The starting design was a 69-residue, three-helix minibinder aimed at a bacterial DUF192 domain-containing protein.

Target sequence: MAKLINERTNQVILEDLRIAETFFSRFRGLMGVKSIPENSGLMITPCNSVHCFFMKFPIDVIFLDKENRVVHIMDSVKPGSISPIVRKAKYVIEANAYILNEKLQIGDKLIFNN

Starting binder: EEEYEEEFFEALEKMETANKEEMEKEMSKVMKLLYKFVRKKIKENPENRAAYEKALLKLIQEGREMVQQ

Predicted structure:
Amino acid sequence: MAKLINERTNQVILEDLRIAETFFSRFRGLMGVKSIPENSGLMITPCNSVHCFFMKFPIDVIFLDKENRVVHIMDSVKPGSISPIVRKAKYVIEANAYILNEKLQIGDKLIFNN
Amino acid sequence: EEEYEEEFFEALEKMETANKEEMEKEMSKVMKLLYKFVRKKIKENPENRAAYEKALLKLIQEGREMVQQ
């Protein structure tokens, strides 16, 4: 699938990024999933808020605008938690906790490379 | 483990391959179970009641839009 790269650092952030863009896949997200590979992630689009209902593990969540810039970061979001609505966000990327926060910052532009 | 989890995911799985009538039926089950789950979360985190209620309302709206497609 797609790799996620930080334009500023040229670092590969995620090796396998899947995309949830149908209503069903966006609704389900990662609910009930016991784990995902360390460098895997899920893009949910369109999306401007997340809930971790029925989640089984903590996640990092980044919110991106239509220019693929990071506008909000939530690290180590626990199961059962929720986010605010991030009005600038057009989509989110979810990954294992402690993966995304140290590899990017607000304002970074991300690149999706197949 | 949450007491409604198995029933919730069974309904979700049925929705993935459902026709319109089945989708409405299973979505109703999913929303009922989400409501119970959110009520439990509010009891555990009363300080976050408003945020949980807003999240639930958003999910209900998304579910209605999904069924209409």
């Amino acid at each position: 699938m797609a790799k996620l790269i930080n334009e500023r650092t040229n670092q590969v952030i995620l090796e396998d990024l899947r995309i949830a863009e149908t209503f069903f896949s966006r609704f389900r997200g990662l609910m009930g999933v016991k784990s995902i590979p360390e460098n895997s992630g899920l893009m949910i689009t369109p999306c401007n808020s997340v809930h971790c209902f029925f989640m089984k593990f903590p996640i990092d969540v980044i919110f991106l605008d239509k220019e693929n810039r990071v506008v909000h970061i939530m690290d180590s979001v626990k199961p059962g938690s929720i986010s605010p609505i991030v009005r600038k966000a057009k989509y989110v990327i979810e990954a294992n906790a402690y993966i995304l926060n140290e590899k990017l910052q607000i304002g970074d532009k991300l690149i999706f490379n197949n | 483990e949450e007491e409604y989890e198995e029933e919730f995911f069974e309904a979700l799985e049925k929705m993935e391959t459902a026709n319109k009538e089945e989708m409405e039926k299973e979505m109703s089950k999913v929303m009922k179970l989400l409501y119970k789950f959110v009520r439990k979360k509010i009891k555990e985190n009363p300080e976050n009641r408003a945020a949980y209620e807003k999240a639930l309302l958003k999910l209900i709206q998304e579910g209605r839009e999904m069924v209409q497609q």

Helix 1 of the binder laid F8, F9, L12, M15 and E16 across target F24, F27, R28, M31, G32 and F54, while its E5 formed a salt bridge with target K56. Helix 2 met target F27, F53 and F54. Helix 3 ran from target I82 past F53 and H51 to F23, with hydrogen bonds from binder Y52 to the target's G80 backbone and from binder K58 to target N48 and S49.

All structures and binding outcomes here were computed, not measured. Each variant was built on and compared with the baseline, meaning the best design up to that point.

## E62D

The predicted interaction with the target was unaffected by E62D. Binder E62, in helix 3, had no steady target contact, and the shorter aspartate only grazed target F27. Binder K58 lost its hydrogen bond to target S49, at no apparent cost. The baseline kept E62.

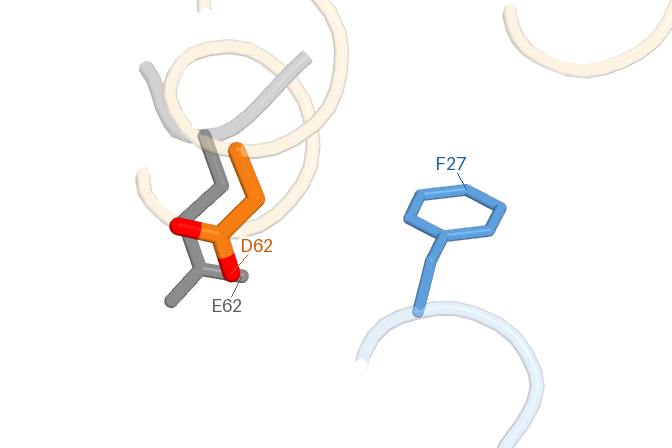
E62D beside target F27, with the old side chain in gray, the new one in orange and target residues in blue. Dashes in these pictures mark polar contacts in a single prediction; the text follows the consensus of the predictions, so the two can differ.

## E1D

The E1D variant looked like neither a better nor a worse binder in the prediction. At the binder's N-terminus, glutamate had no stable partner and aspartate just brushed target F54. Binder A55 came off target F53 and binder M66 off target F27, but those losses did not register overall. The mutation was not kept.

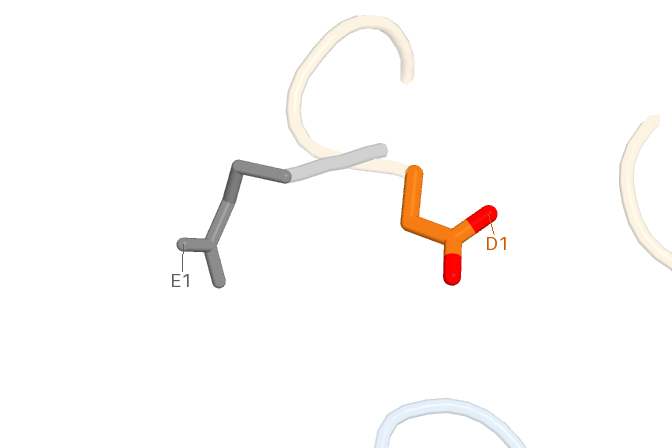
E1D, with the old binder overlaid on the new pose and no target residue near enough to draw.

## L59I and G63M

Together, L59I and G63M strengthened the modelled interaction. Both sit in helix 3. Isoleucine kept the leucine's contacts with target F27, H51 and F53, while methionine reached target F23 and F27 from a position where glycine had made no steady contact. Binder F8 also picked up F27, although in helix 2, V30 and M31 lost F27 and L34 lost target F54.

Filling the space beside two aromatic rings with a flexible nonpolar side chain is a plausible explanation, and methionine also favors a helix more than glycine does. Neither mutation was tested alone, however, so the credit belongs to the pair. This became the baseline.

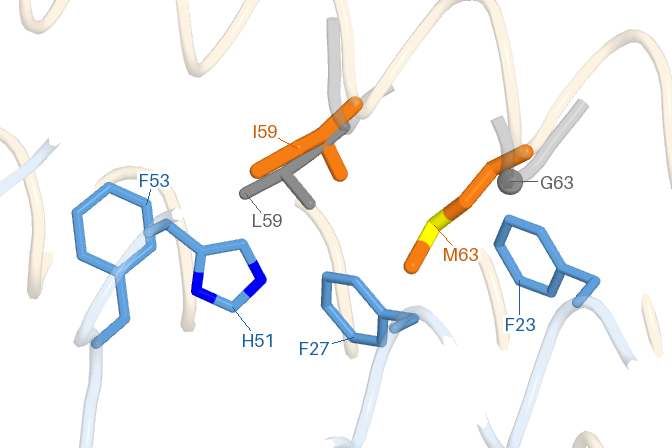
L59I and G63M with target F23, F27, H51 and F53.

## E2A and A51H

Predicted binding suffered with E2A and A51H. Near the N-terminus, alanine gave up the glutamate's faint contact with target F54. In helix 3, histidine rested against target I82, which A51 had only skimmed. A polar ring may be a poor partner for isoleucine, but the contacts do not show which mutation was responsible. Both were dropped.

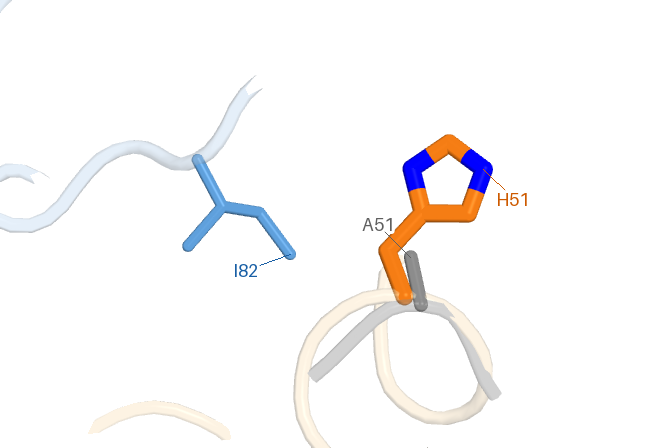
A51H next to target I82.

## F37V

The F37V variant was predicted to bind better than the baseline. In helix 2, the phenylalanine had lain against target F53 and F54. Valine kept only F54, and binder I59 also lost F53. The contacts alone do not explain the gain, though a large ring may have crowded the target's own rings. V37 was carried forward.

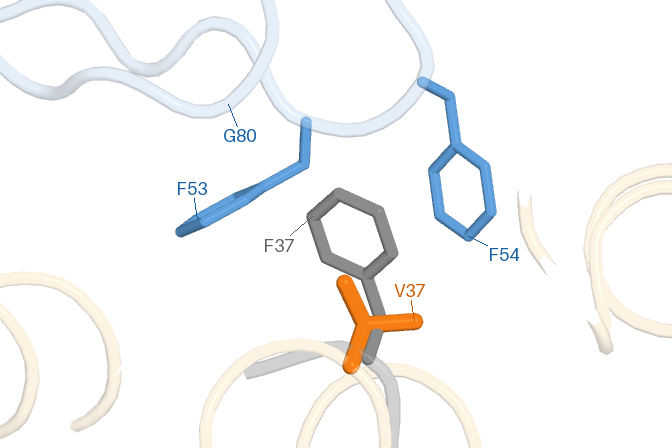
F37V with target F53, F54 and G80.

## I59M and E62D

Combining I59M with E62D weakened the computed interaction. Methionine kept target F27 and H51 and added F53, while position 62 stayed at the fringe of target F23. Binder V37 gained F53 as L34 lost it, and binder K58 lost its hydrogen bond to target S49. Binder K54 moved away from the like charge of target R87, which should have helped if anything.

E62D had been neutral earlier, even with the same hydrogen bond lost, so suspicion falls on methionine fitting less well than the more rigid isoleucine. That earlier test used a different background, which leaves some doubt. Neither mutation was kept.

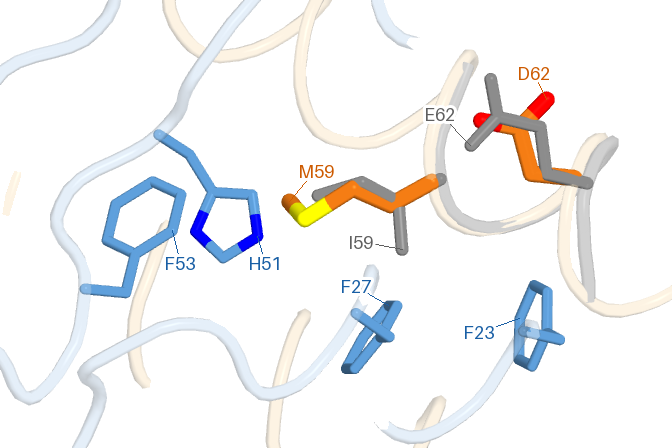
I59M and E62D with target F23, F27, H51 and F53.

## E16Y and E62I

With E16Y and E62I, the predicted interaction suffered badly. In the baseline, helix 1 residue E16 leaned on target F24 and formed a salt bridge with target R28, whereas E62 hardly reached target F23. The variant could not be placed reliably on the target, so its new contacts are unknown. Tyrosine cannot replace that charge pairing, which may explain the drop, but E62I could also have contributed. The baseline stood.

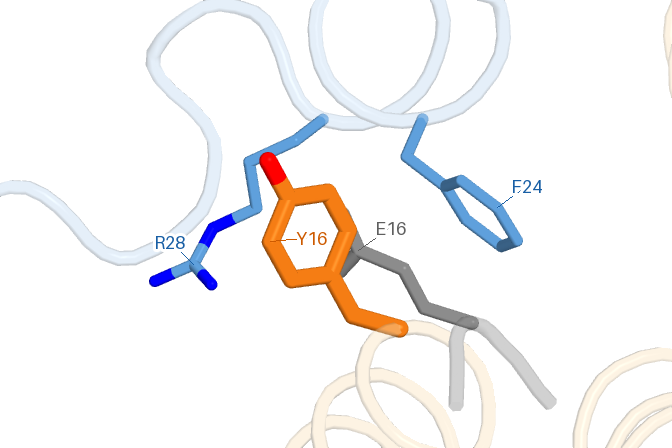
E16Y with target F24 and R28.

## K58L

The K58L variant looked like a worse binder in the model. This helix 3 lysine had been doing two jobs, hydrogen bonding to target S49 and packing against target I85. Leucine managed only the packing. Since the hydrogen bond had been lost harmlessly in the first E62D variant, the cost may lie more broadly in putting a purely nonpolar group beside a polar loop. K58 stayed.

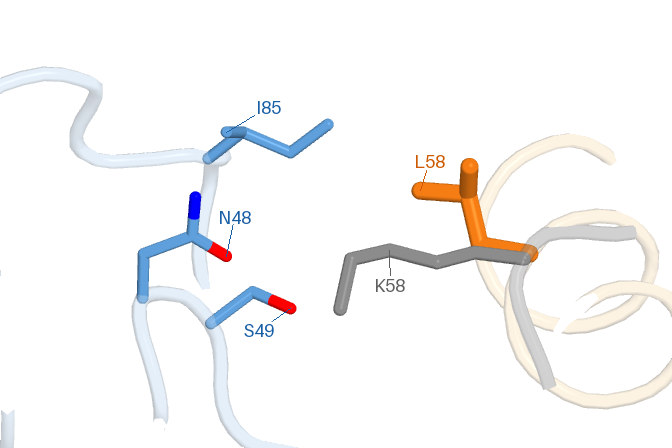
K58L with target N48, S49 and I85.

## M66Y

M66Y strengthened the predicted interaction. Near the end of helix 3, both methionine and tyrosine contacted target F23 and F24, so the likely difference was the quality of the packing, with a broad aromatic face now offered to the phenylalanines. Binder K54 also moved clear of target R87, possibly easing repulsion. Y66 joined the baseline.

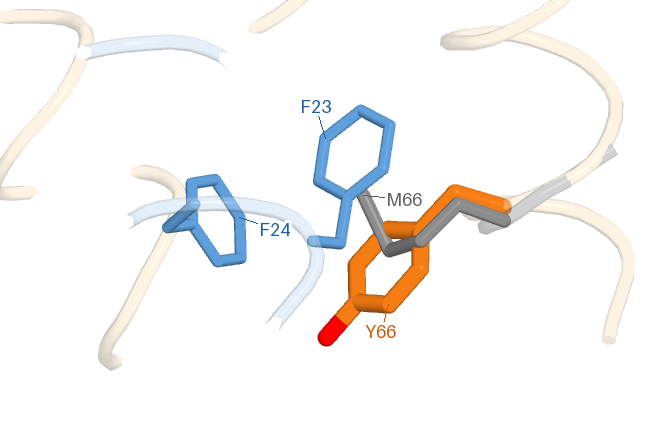
M66Y against target F23 and F24.

## F8H

The modelled interaction suffered heavily with F8H. From helix 1, F8 had bridged target F27, M31 and F54, but histidine held only F54. The surrounding interface shifted too: binder E5 lost target F54, K58 lost target I85 and I59 lost target F27. New contacts from binder L12 to target R28 and M31, and from binder M27 to target F23, did not compensate. A smaller, polar ring probably filled this greasy site poorly, and F8 was retained.

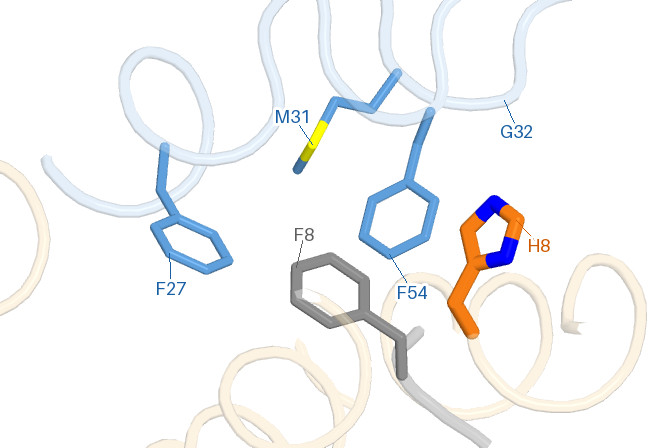
F8H with target F27, M31, G32 and F54.

## E1D and E2M

The variant carrying E1D and E2M was predicted to bind about as well as the baseline. Neither glutamate had a steady target contact in that baseline. Aspartate made none either, while methionine settled against target F54. A new contact from a presumably mobile chain end seemed to be worth little, and the pair was set aside.

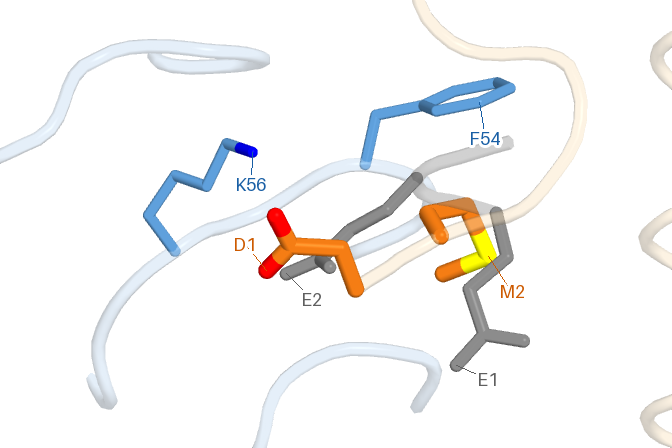
E2M and E1D with target F54 and K56.

## E1D and M15F

Pairing E1D with M15F strengthened the computed interaction. In helix 1, M15 had contacted target F24, and phenylalanine extended this to F23. Binder L12 gained target R28, while the previously unengaged position 1 came just within reach of target K56. Because E1D had made no difference in earlier variants, the added aromatic packing is the likelier cause, although M15F was never tested alone. Both mutations entered the baseline.

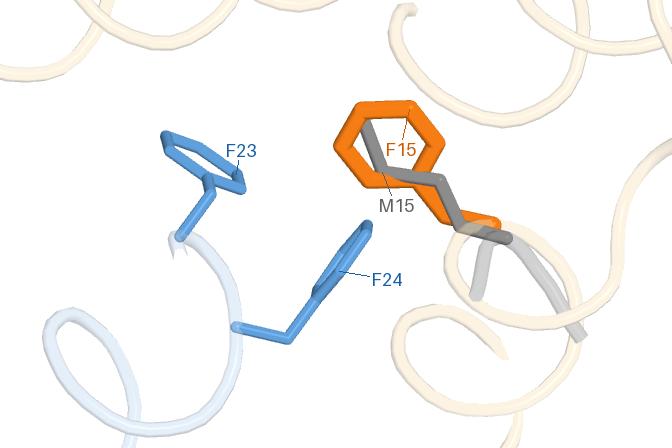
M15F against target F23 and F24.

## F8H on the updated baseline

Here, predicted binding suffered with F8H, clearly but less severely than before. Histidine again kept target F54 and lost F27 and M31, this time without other contacts changing. Seeing the same loss in two backgrounds supports the idea that this site needs a large nonpolar side chain. F8 remained.

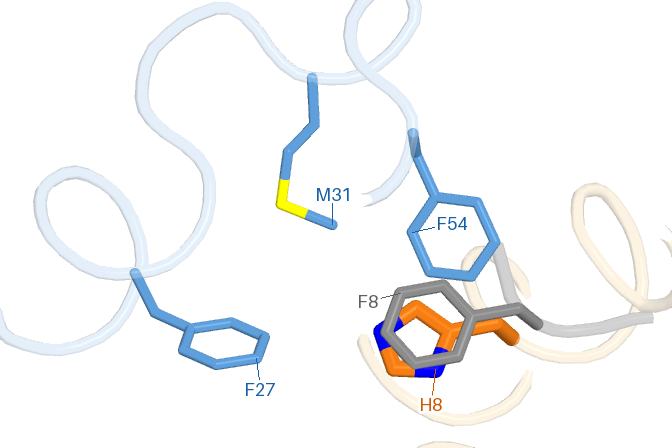
F8H with target F27, M31 and F54.

## E10A

The E10A variant looked neither better nor worse in the prediction. Although position 10 follows F8 and F9 in helix 1, neither glutamate nor alanine made steady contact with the target there, which probably explains the indifference. The baseline was unchanged.

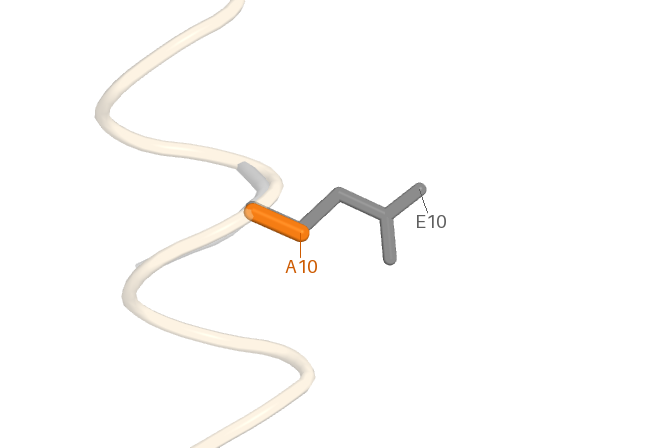
E10A, with no target residue close enough to be shown.

## L34I

L34I left the modelled binding essentially alone. In helix 2, leucine had contacted target F53, and isoleucine contacted target F27 instead. Trading one phenylalanine partner for another appeared to be an even exchange, so L34 was kept.

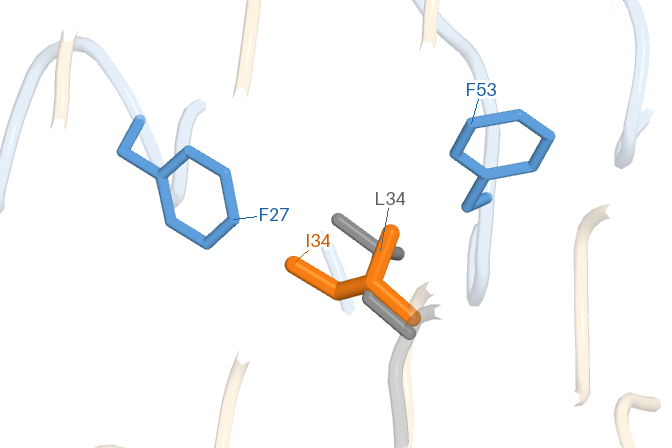
L34I with target F27 and F53.

## V37I and Y66H

The predicted interaction suffered with V37I and Y66H. Isoleucine still touched target F54, and histidine still touched target F23 and F24, but binder F8 lost target M31 and binder K41 lost target G80. Extra bulk at 37 would fit the earlier gain from shrinking that residue, while histidine at 66 offers a smaller, more polar ring. Either could be responsible, and neither was adopted.

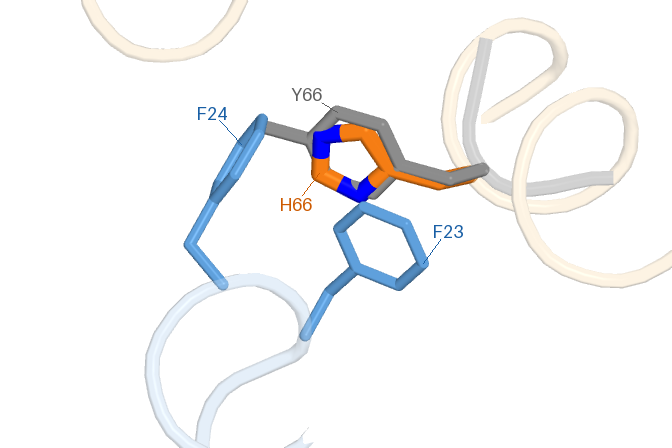
Y66H with target F23 and F24.

## The final design

The best design overall carried E1D, M15F, F37V, L59I, G63M and M66Y. It was predicted to bind far better than the starting design, with a confidently modelled interface.

Final binder: DEEYEEEFFEALEKFETANKEEMEKEMSKVMKLLYKVVRKKIKENPENRAAYEKALLKIIQEMREYVQQ

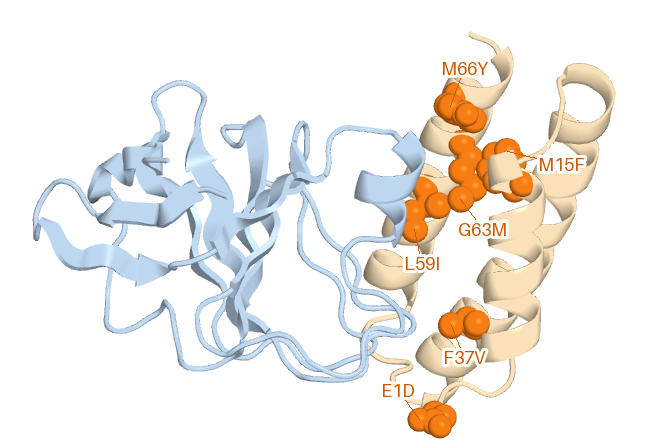
The final complex, with the target in pale blue, the binder in pale orange and side chains that differ from the start as orange spheres.

The predictions favored close nonpolar packing on the target's phenylalanines. Binder F8 spanned target F27, M31 and F54, supported by F9 and L12. Aromatic residues at binder 15 and 66 suited target F23 and F24, while I59 and M63, favored as a pair, covered target H51, F27 and F23. Around target F53 and F54, binder L34, V37 and V38 provided compact aliphatic packing, with valine preferred to phenylalanine at 37.

The polar contacts to preserve were binder E16 with target R28 and binder K58 beside target S49. Binder E5 with target K56 and binder Y52 with the target's G80 backbone also appeared in the final design, but neither residue was mutated.

The predictions argued most clearly against histidine at binder 8 and leucine at 58. Histidine at 51 or 66, methionine at 59, isoleucine at 37 and the E16Y/E62I combination also deserve caution, though these were only tested in pairs. Changes confined to the N-terminus or position 10 offered little, and an added contact did not by itself mean better predicted binding.